A nanobody against the N-terminal domain of a cyanobacterial DjlA-like co-chaperone

The surface covered by the nanobody was formed by two helical stretches of the target and the loop residues beside them, and it mixed aromatic and aliphatic side chains with charges of both signs. The target was a co-chaperone DjlA N-terminal domain-containing protein from Cyanophyceae, possibly represented here by a single domain. Nothing was measured: all structures and binding effects below were computed predictions.

Target sequence: MSSGKSLQTTKYAEYKYNITAPVDFDVAVKYGGALMAIAGADGDLAEKEFQWYVDEQQLLIVDSQEYIETLRKFDWKNANIEELLSGISYDFPMNFRRVMLYQAIKMSRADGTYQEKEKAAVALVLNH

Starting nanobody: EVQLVESGGGLVQAGGSLRLSCVASGITFNLKPMAWYRQPPGNERDWVATIVRETIHYADSVKGRFTVSRDNAKNTLYLQMNSLEPEDTATYYCWDVQKDIWGQGTLVTVSS

The two are predicted to dock like this:
Amino acid sequence: MSSGKSLQTTKYAEYKYNITAPVDFDVAVKYGGALMAIAGADGDLAEKEFQWYVDEQQLLIVDSQEYIETLRKFDWKNANIEELLSGISYDFPMNFRRVMLYQAIKMSRADGTYQEKEKAAVALVLNH
Amino acid sequence: EVQLVESGGGLVQAGGSLRLSCVASGITFNLKPMAWYRQPPGNERDWVATIVRETIHYADSVKGRFTVSRDNAKNTLYLQMNSLEPEDTATYYCWDVQKDIWGQGTLVTVSS
């Protein structure tokens, strides 16, 4: 199920996350899908939470439109977070788990809330 | 082709203010991810601020003193710099993050 596509990253990605290599498109979709599921763990994903992630990707990825459009169609409500995380290499980029935790918290706080279900989903990232 | 031209730099005394402009030509500026960087004499470029859509982040060293805004009708990004200090002396650049295009820079000199 690999598309064989990769996403070229900006120098901003290097400055902020120490990412210097392209990211596999399918891995990035799993990553973003897991984040949407975590941020929406209480049953709803606010547009402001998703928009925070979109804005961040526009800084990180040279040509982010196809990736963002793919994520907009992602069925995060029925997603299995553990299954998505098993398909992600968390040894690359460096500190992947810490980056994912940071972004999950920032998305959850974009609308001013941080729910117990979101905390539980974040704990799955840390233990996987 | 996108070109970025900064202006508004000059000599100012400590405690003063300047407003820098970055005008884009060749394409509509609207909502594009942009950044301000500065290069102090003899040093590397330092991040000042980023703007994506309406969201702005600032370096700690300028927070509360500098303000970014943009005027999409004029294809212009602004950096309002208040309470300037000699340490703010640098060439200031705007940056189109996605295209990796920099302007030529505008020099700000803050005298004590």

Residues were numbered sequentially along each chain, without an antibody numbering scheme. In the starting model, the binder's CDR3 lay against the target's Thr10, Lys11, Tyr12, Tyr15, Gln58 and Leu59, while CDR2 met Asp55 and Leu59. The binder's Pro33 in CDR1 rested on target Gln58, and its framework Tyr37 on target Tyr15. Each design was made from the best one so far, called the parent, and compared with it. All edits were in the binder.

(1) Carrying Val97→Tyr and Asp100→Glu in CDR3, the binder was predicted to bind the target far less readily. In the parent, Val97 had packed against target Thr10 and Leu59, and Asp100 had formed a salt bridge with target Lys11. The variant could not be placed reliably on the target. Tyrosine may have been too bulky, or the longer glutamate may have misplaced its charge, but the two effects could not be separated.

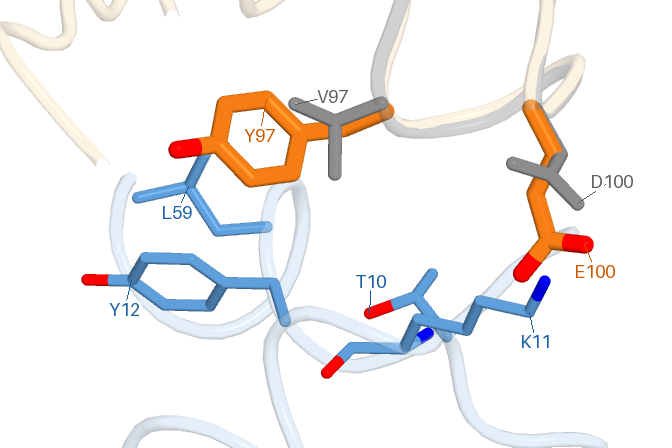
Val97→Tyr and Asp100→Glu laid onto the parent's pose near target Thr10, Lys11, Tyr12 and Leu59, with old side chains in gray, new ones in orange and target residues in blue. Here and below, any dashes link polar atoms that lie close in one sampled model; the text follows the consensus of the predictions, so the two can differ.

(2) Pro33→Ala in CDR1 appeared inconsequential for predicted binding. Proline had rested on target Gln58, whereas the smaller alanine only grazed Gln58 and Leu59. The ring's packing therefore seemed to contribute little, and the parent was retained.

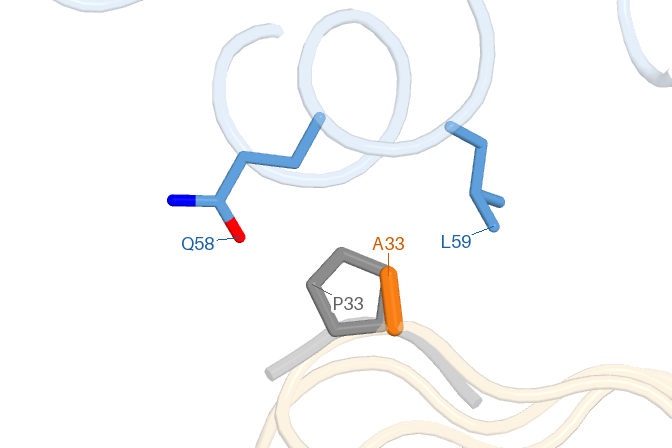
Pro33→Ala beside target Gln58 and Leu59.

(3) The complex between the target and the His57→Asp variant was modelled as tighter than that of the parent. Neither side chain at this CDR2 position made a persistent contact with the target, so the contacts did not explain the gain. A longer-range attraction between the new negative charge and target lysines was one possibility. This design became the parent.

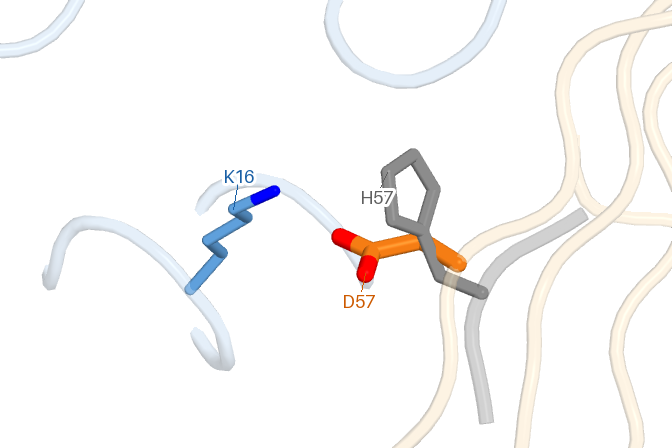
His57→Asp shown with target Lys16.

(4) Gln98→Val in CDR3 weakened predicted binding. Glutamine had hydrogen-bonded to the backbone of target Gln58 and Ile61, while valine, which has no polar side-chain group, packed against target Val62 instead. The binder's Asp57 gained a salt bridge with target Lys106, and its Val97 reached target Tyr12. These additions apparently did not make up for the lost backbone bonds, and the edit was dropped.

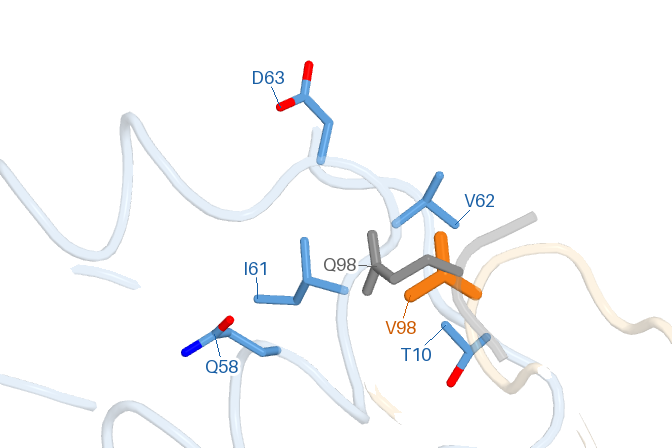
Gln98→Val among target Thr10, Gln58, Ile61, Val62 and Asp63.

(5) Against the target, the Arg53→Leu variant was predicted to perform far worse than the parent. In CDR2, arginine had packed against target Gln51 and formed a salt bridge with target Asp55. With leucine, no dependable binding arrangement emerged. A short hydrocarbon side chain cannot pair with a carboxylate, which suggested that the salt bridge helped to hold the binder in place.

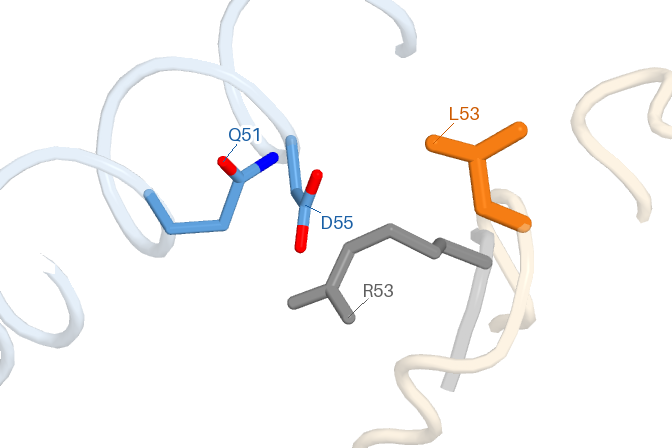
Arg53→Leu near target Gln51 and Asp55.

(6) Computed affinity after Arg53→Tyr stood below that of the parent. Tyrosine gave up arginine's contacts with target Gln51 and Asp55, and instead packed against and hydrogen-bonded to target Gln58. This alternative polar contact may explain why it cost less than leucine, although it did not replace the charge pair. Arg53 was kept.

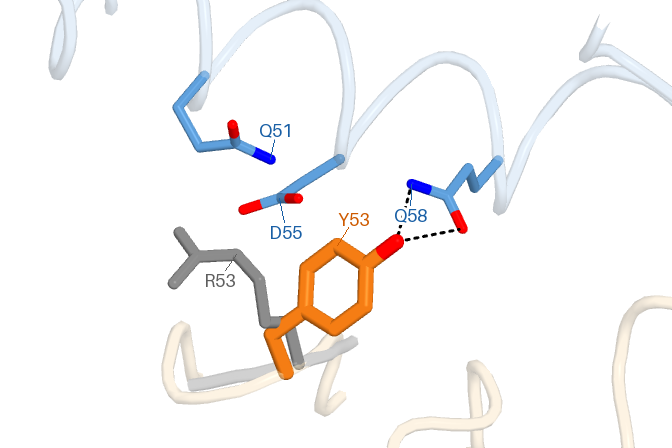
Arg53→Tyr with target Gln51, Asp55 and Gln58.

(7) With Pro33→Glu in CDR1 and Thr50→Arg in CDR2, the binder was expected to bind less readily. Proline had packed on target Gln58 and Leu59, but glutamate kept only Leu59. Threonine had lain against target Tyr12 and Leu59. Arginine left Tyr12, packed on target Trp52, Asp55, Glu56 and Leu59, hydrogen-bonded to the Trp52 backbone and formed a salt bridge with Glu56.

Elsewhere, the binder's Trp47 met target Lys16, and its Arg53 and Asp57 gained hydrogen bonds to target Gln58 and Trp52, respectively. Binder Arg53 lost target Gln51, however, and binder Val97 lost target Thr10. The added contacts thus came with a rearranged interface, and neither edit could be blamed alone. Both were discarded.

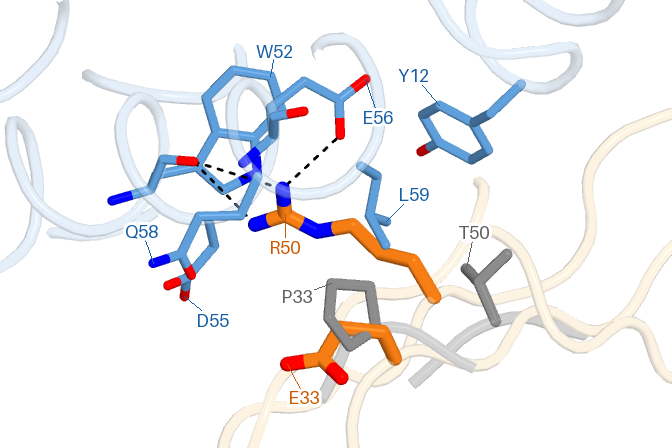
Thr50→Arg and Pro33→Glu with target Tyr12, Trp52, Asp55, Glu56, Gln58 and Leu59.

(8) Trp95→Asn in CDR3 appeared to make no real difference to predicted binding. The indole had packed against target Lys11 and Tyr12, whereas asparagine made no lasting contact. The binder's Trp47 now packed on Tyr12, which may have compensated for the missing ring. The parent remained unchanged.

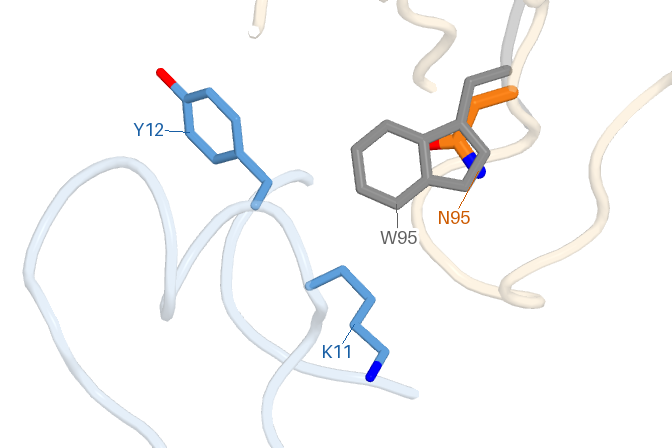
Trp95→Asn near target Lys11 and Tyr12.

(9) The complex with the Thr50→Leu variant was predicted to be much weaker than that of the parent. Both side chains packed against target Tyr12 and Leu59, so the contacts left the loss unexplained. Although leucine would seem suited to such hydrophobic neighbours, the space may have favored the smaller threonine. That reading was also compatible with the arginine tried in design 7.

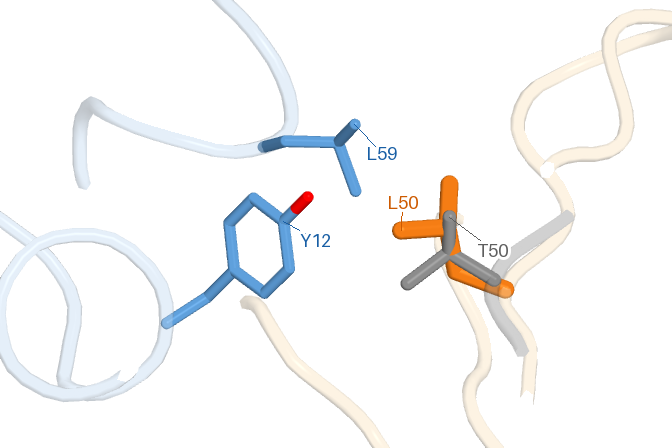
Thr50→Leu beside target Tyr12 and Leu59.

(10) Asp100→Met in CDR3 greatly weakened predicted binding. Aspartate had both packed against target Lys11 and paired with its charge. With the neutral methionine, the model found no convincing placement for the binder. Because this edit was made alone, it pointed directly to the importance of Asp100, probably through that salt bridge.

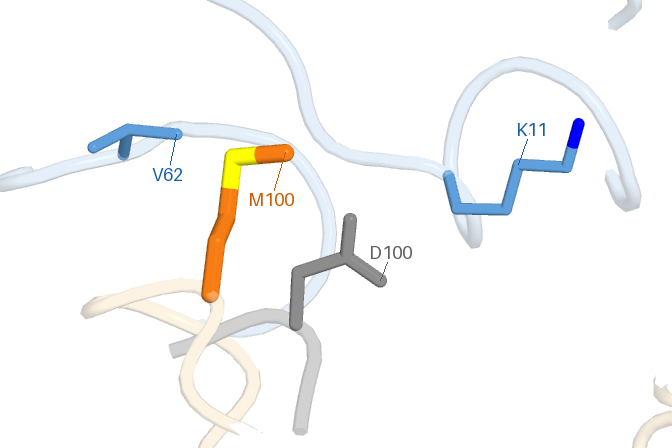
Asp100→Met with target Lys11 and Val62.

(11) The variant combining Pro33→Ser in CDR1 and Thr55→Ser in CDR2 performed on par with the parent in the predictions. Serine at 33 only brushed target Gln58 and Leu59, where proline had packed. Binder Thr55 had hydrogen-bonded to target Asp55, and its replacement merely lay against that residue. Neither original contact seemed essential, and the edits were not carried forward.

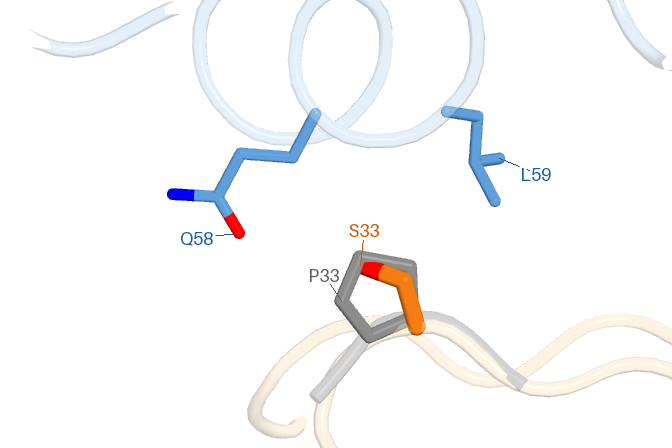
Pro33→Ser beside target Gln58 and Leu59.

(12) Predicted affinity after Arg53→Glu and Asp100→Glu stood far below that of the parent. The original residues had formed salt bridges with target Asp55 and Lys11, respectively, and the variant had no reliable bound position. Glutamate at 53 would be expected to repel target Asp55. Glutamate at 100 kept the charge with a longer reach, but as in design 1 it accompanied another edit, so its own cost remained unknown.

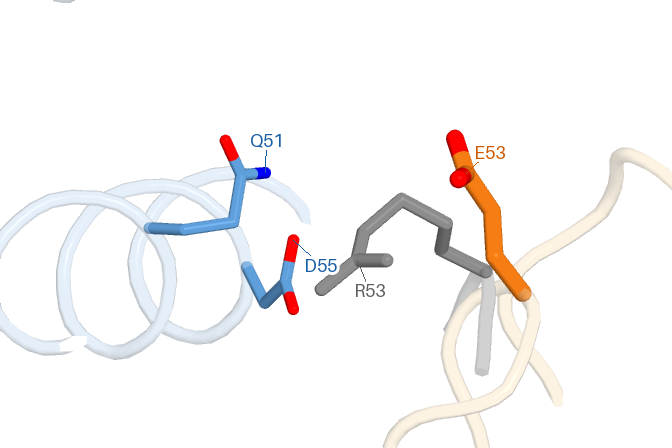
Arg53→Glu near target Gln51 and Asp55.

(13) Bearing Trp95→Phe, the binder was predicted to bind less readily. The smaller ring still packed on target Lys11 but lost Tyr12. Ring size alone could not account for this, since asparagine had been tolerated. One possible difference was that the binder's Trp47 took over the Tyr12 contact in the asparagine variant, whereas no such replacement appeared here. Trp95 was retained.

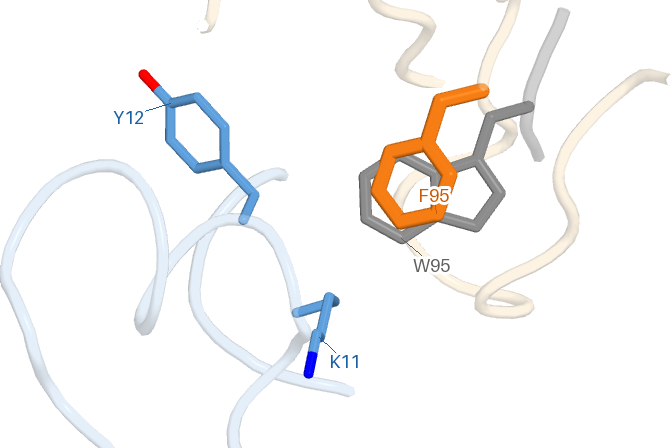
Trp95→Phe with target Lys11 and Tyr12.

(14) Thr55→Arg in CDR2 and Val97→Ile in CDR3 together appeared beneficial to predicted binding. Threonine had offered a hydrogen bond to target Asp55. Arginine packed along target Trp52 and Asp55, hydrogen-bonded to the Trp52 backbone and formed a salt bridge with target Glu56, although it also came close to the like charge of target Lys16. Isoleucine kept valine's packing on target Thr10 and Leu59 and added Tyr12. A long cation plausibly suited the acidic helix face, and one more carbon the hydrophobic patch, but their shares could not be distinguished. Both edits passed into the new parent.

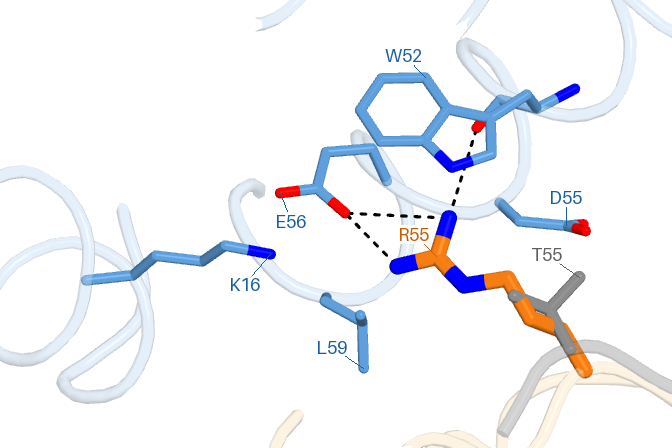
Thr55→Arg among target Lys16, Trp52, Asp55, Glu56 and Leu59.

(15) The complex with the Thr28→Ile and Asn30→Ser variant was modelled as about as tight as that of the parent. Neither CDR1 position engaged the target consistently, before or after. Binder Ile97 lost its packing on target Leu59, and binder Gln98 its hydrogen bond to the backbone of target Asp63, without evident cost. The parent was kept.

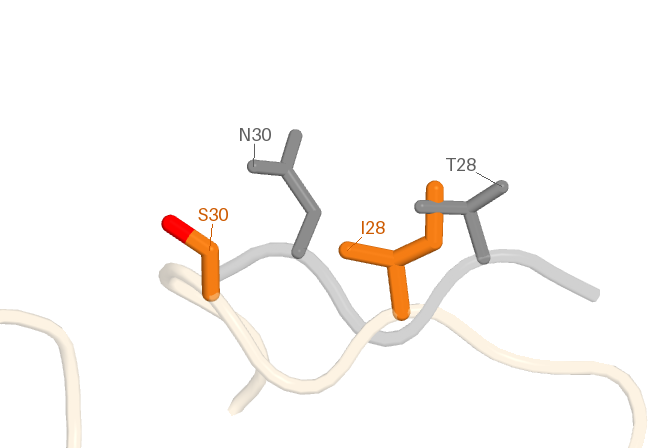
Thr28→Ile and Asn30→Ser, with no target residue near enough to be drawn.

(16) Pro33→Tyr and Arg55→Lys in the binder sharply weakened predicted binding. Where proline had rested on target Gln58, tyrosine packed on Asp55, Gln58 and Leu59 and hydrogen-bonded to Asp55. Lysine retained the positive charge but none of arginine's contacts with target Trp52, Asp55 and Glu56. Binder Arg53 gained packing on target Asp55, while binder Val52 lost target Gln58. Binder Gln98 exchanged its bonds to the backbone of target Gln58 and Ile61 for a different hydrogen bond to Gln58. The large ring may have displaced its neighbours, lysine may have been a poor substitute for the guanidinium group, or both. Neither edit was kept.

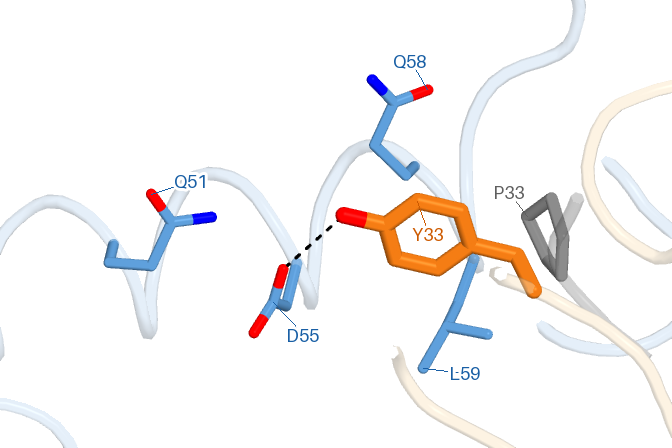
Pro33→Tyr with target Gln51, Asp55, Gln58 and Leu59.

(17) Against the target, the Asn30→Ser variant was predicted to perform on par with the parent. This CDR1 position again made no steady contact with either side chain. As in design 15, binder Gln98 lost its bond to the backbone of target Asp63, suggesting that this bond was dispensable. The edit was not adopted.

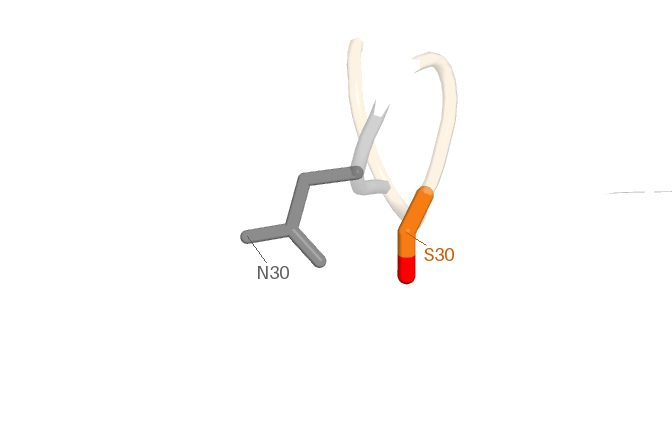
Asn30→Ser, with no target residue within drawing range.

The best design overall was design 14, which carried His57→Asp, Thr55→Arg and Val97→Ile. Its predicted binding was far better than that of the starting nanobody, although confidence in its modelled interface was only moderate.

Final nanobody: EVQLVESGGGLVQAGGSLRLSCVASGITFNLKPMAWYRQPPGNERDWVATIVRERIDYADSVKGRFTVSRDNAKNTLYLQMNSLEPEDTATYYCWDIQKDIWGQGTLVTVSS

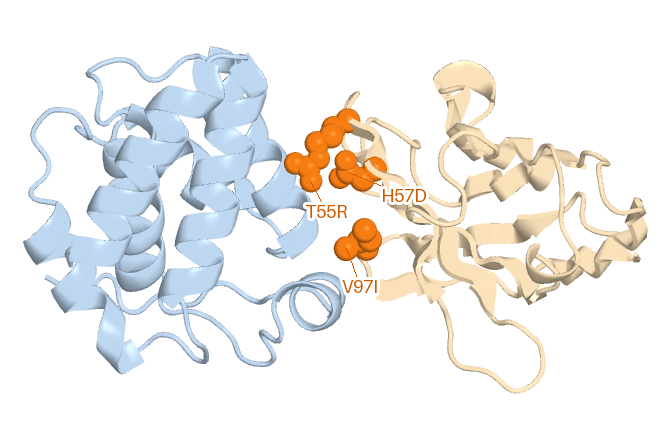
The whole final complex, with the target in pale blue, the binder in pale orange and the side chains that differ from the start as orange spheres.

The predictions favored a binder that met the target's charges on both sides of the site: arginine at binder position 53 for target Asp55, and aspartate at 100 for target Lys11. They also favored glutamine at 98 to bond with the target backbone at Gln58 and Ile61, and a compact threonine at 50 against target Tyr12 and Leu59. Arginine at 55, reaching target Trp52 and Glu56, and isoleucine at 97, against target Thr10, Tyr12 and Leu59, were favored as a pair. Aspartate at 57 helped without a steady contact. Tryptophan at 95 was preferred to phenylalanine, though asparagine was tolerated, as were small residues at 33 and the substitutions tried at 28 and 30.

The changes to avoid, by these predictions, were removing the charge at 53 or 100, replacing the amide at 98 with a hydrophobic side chain, and enlarging position 50. Tyrosine at 33 or 97, glutamate at 33 or 100, and lysine at 55 also warranted caution, although each was seen only alongside another edit.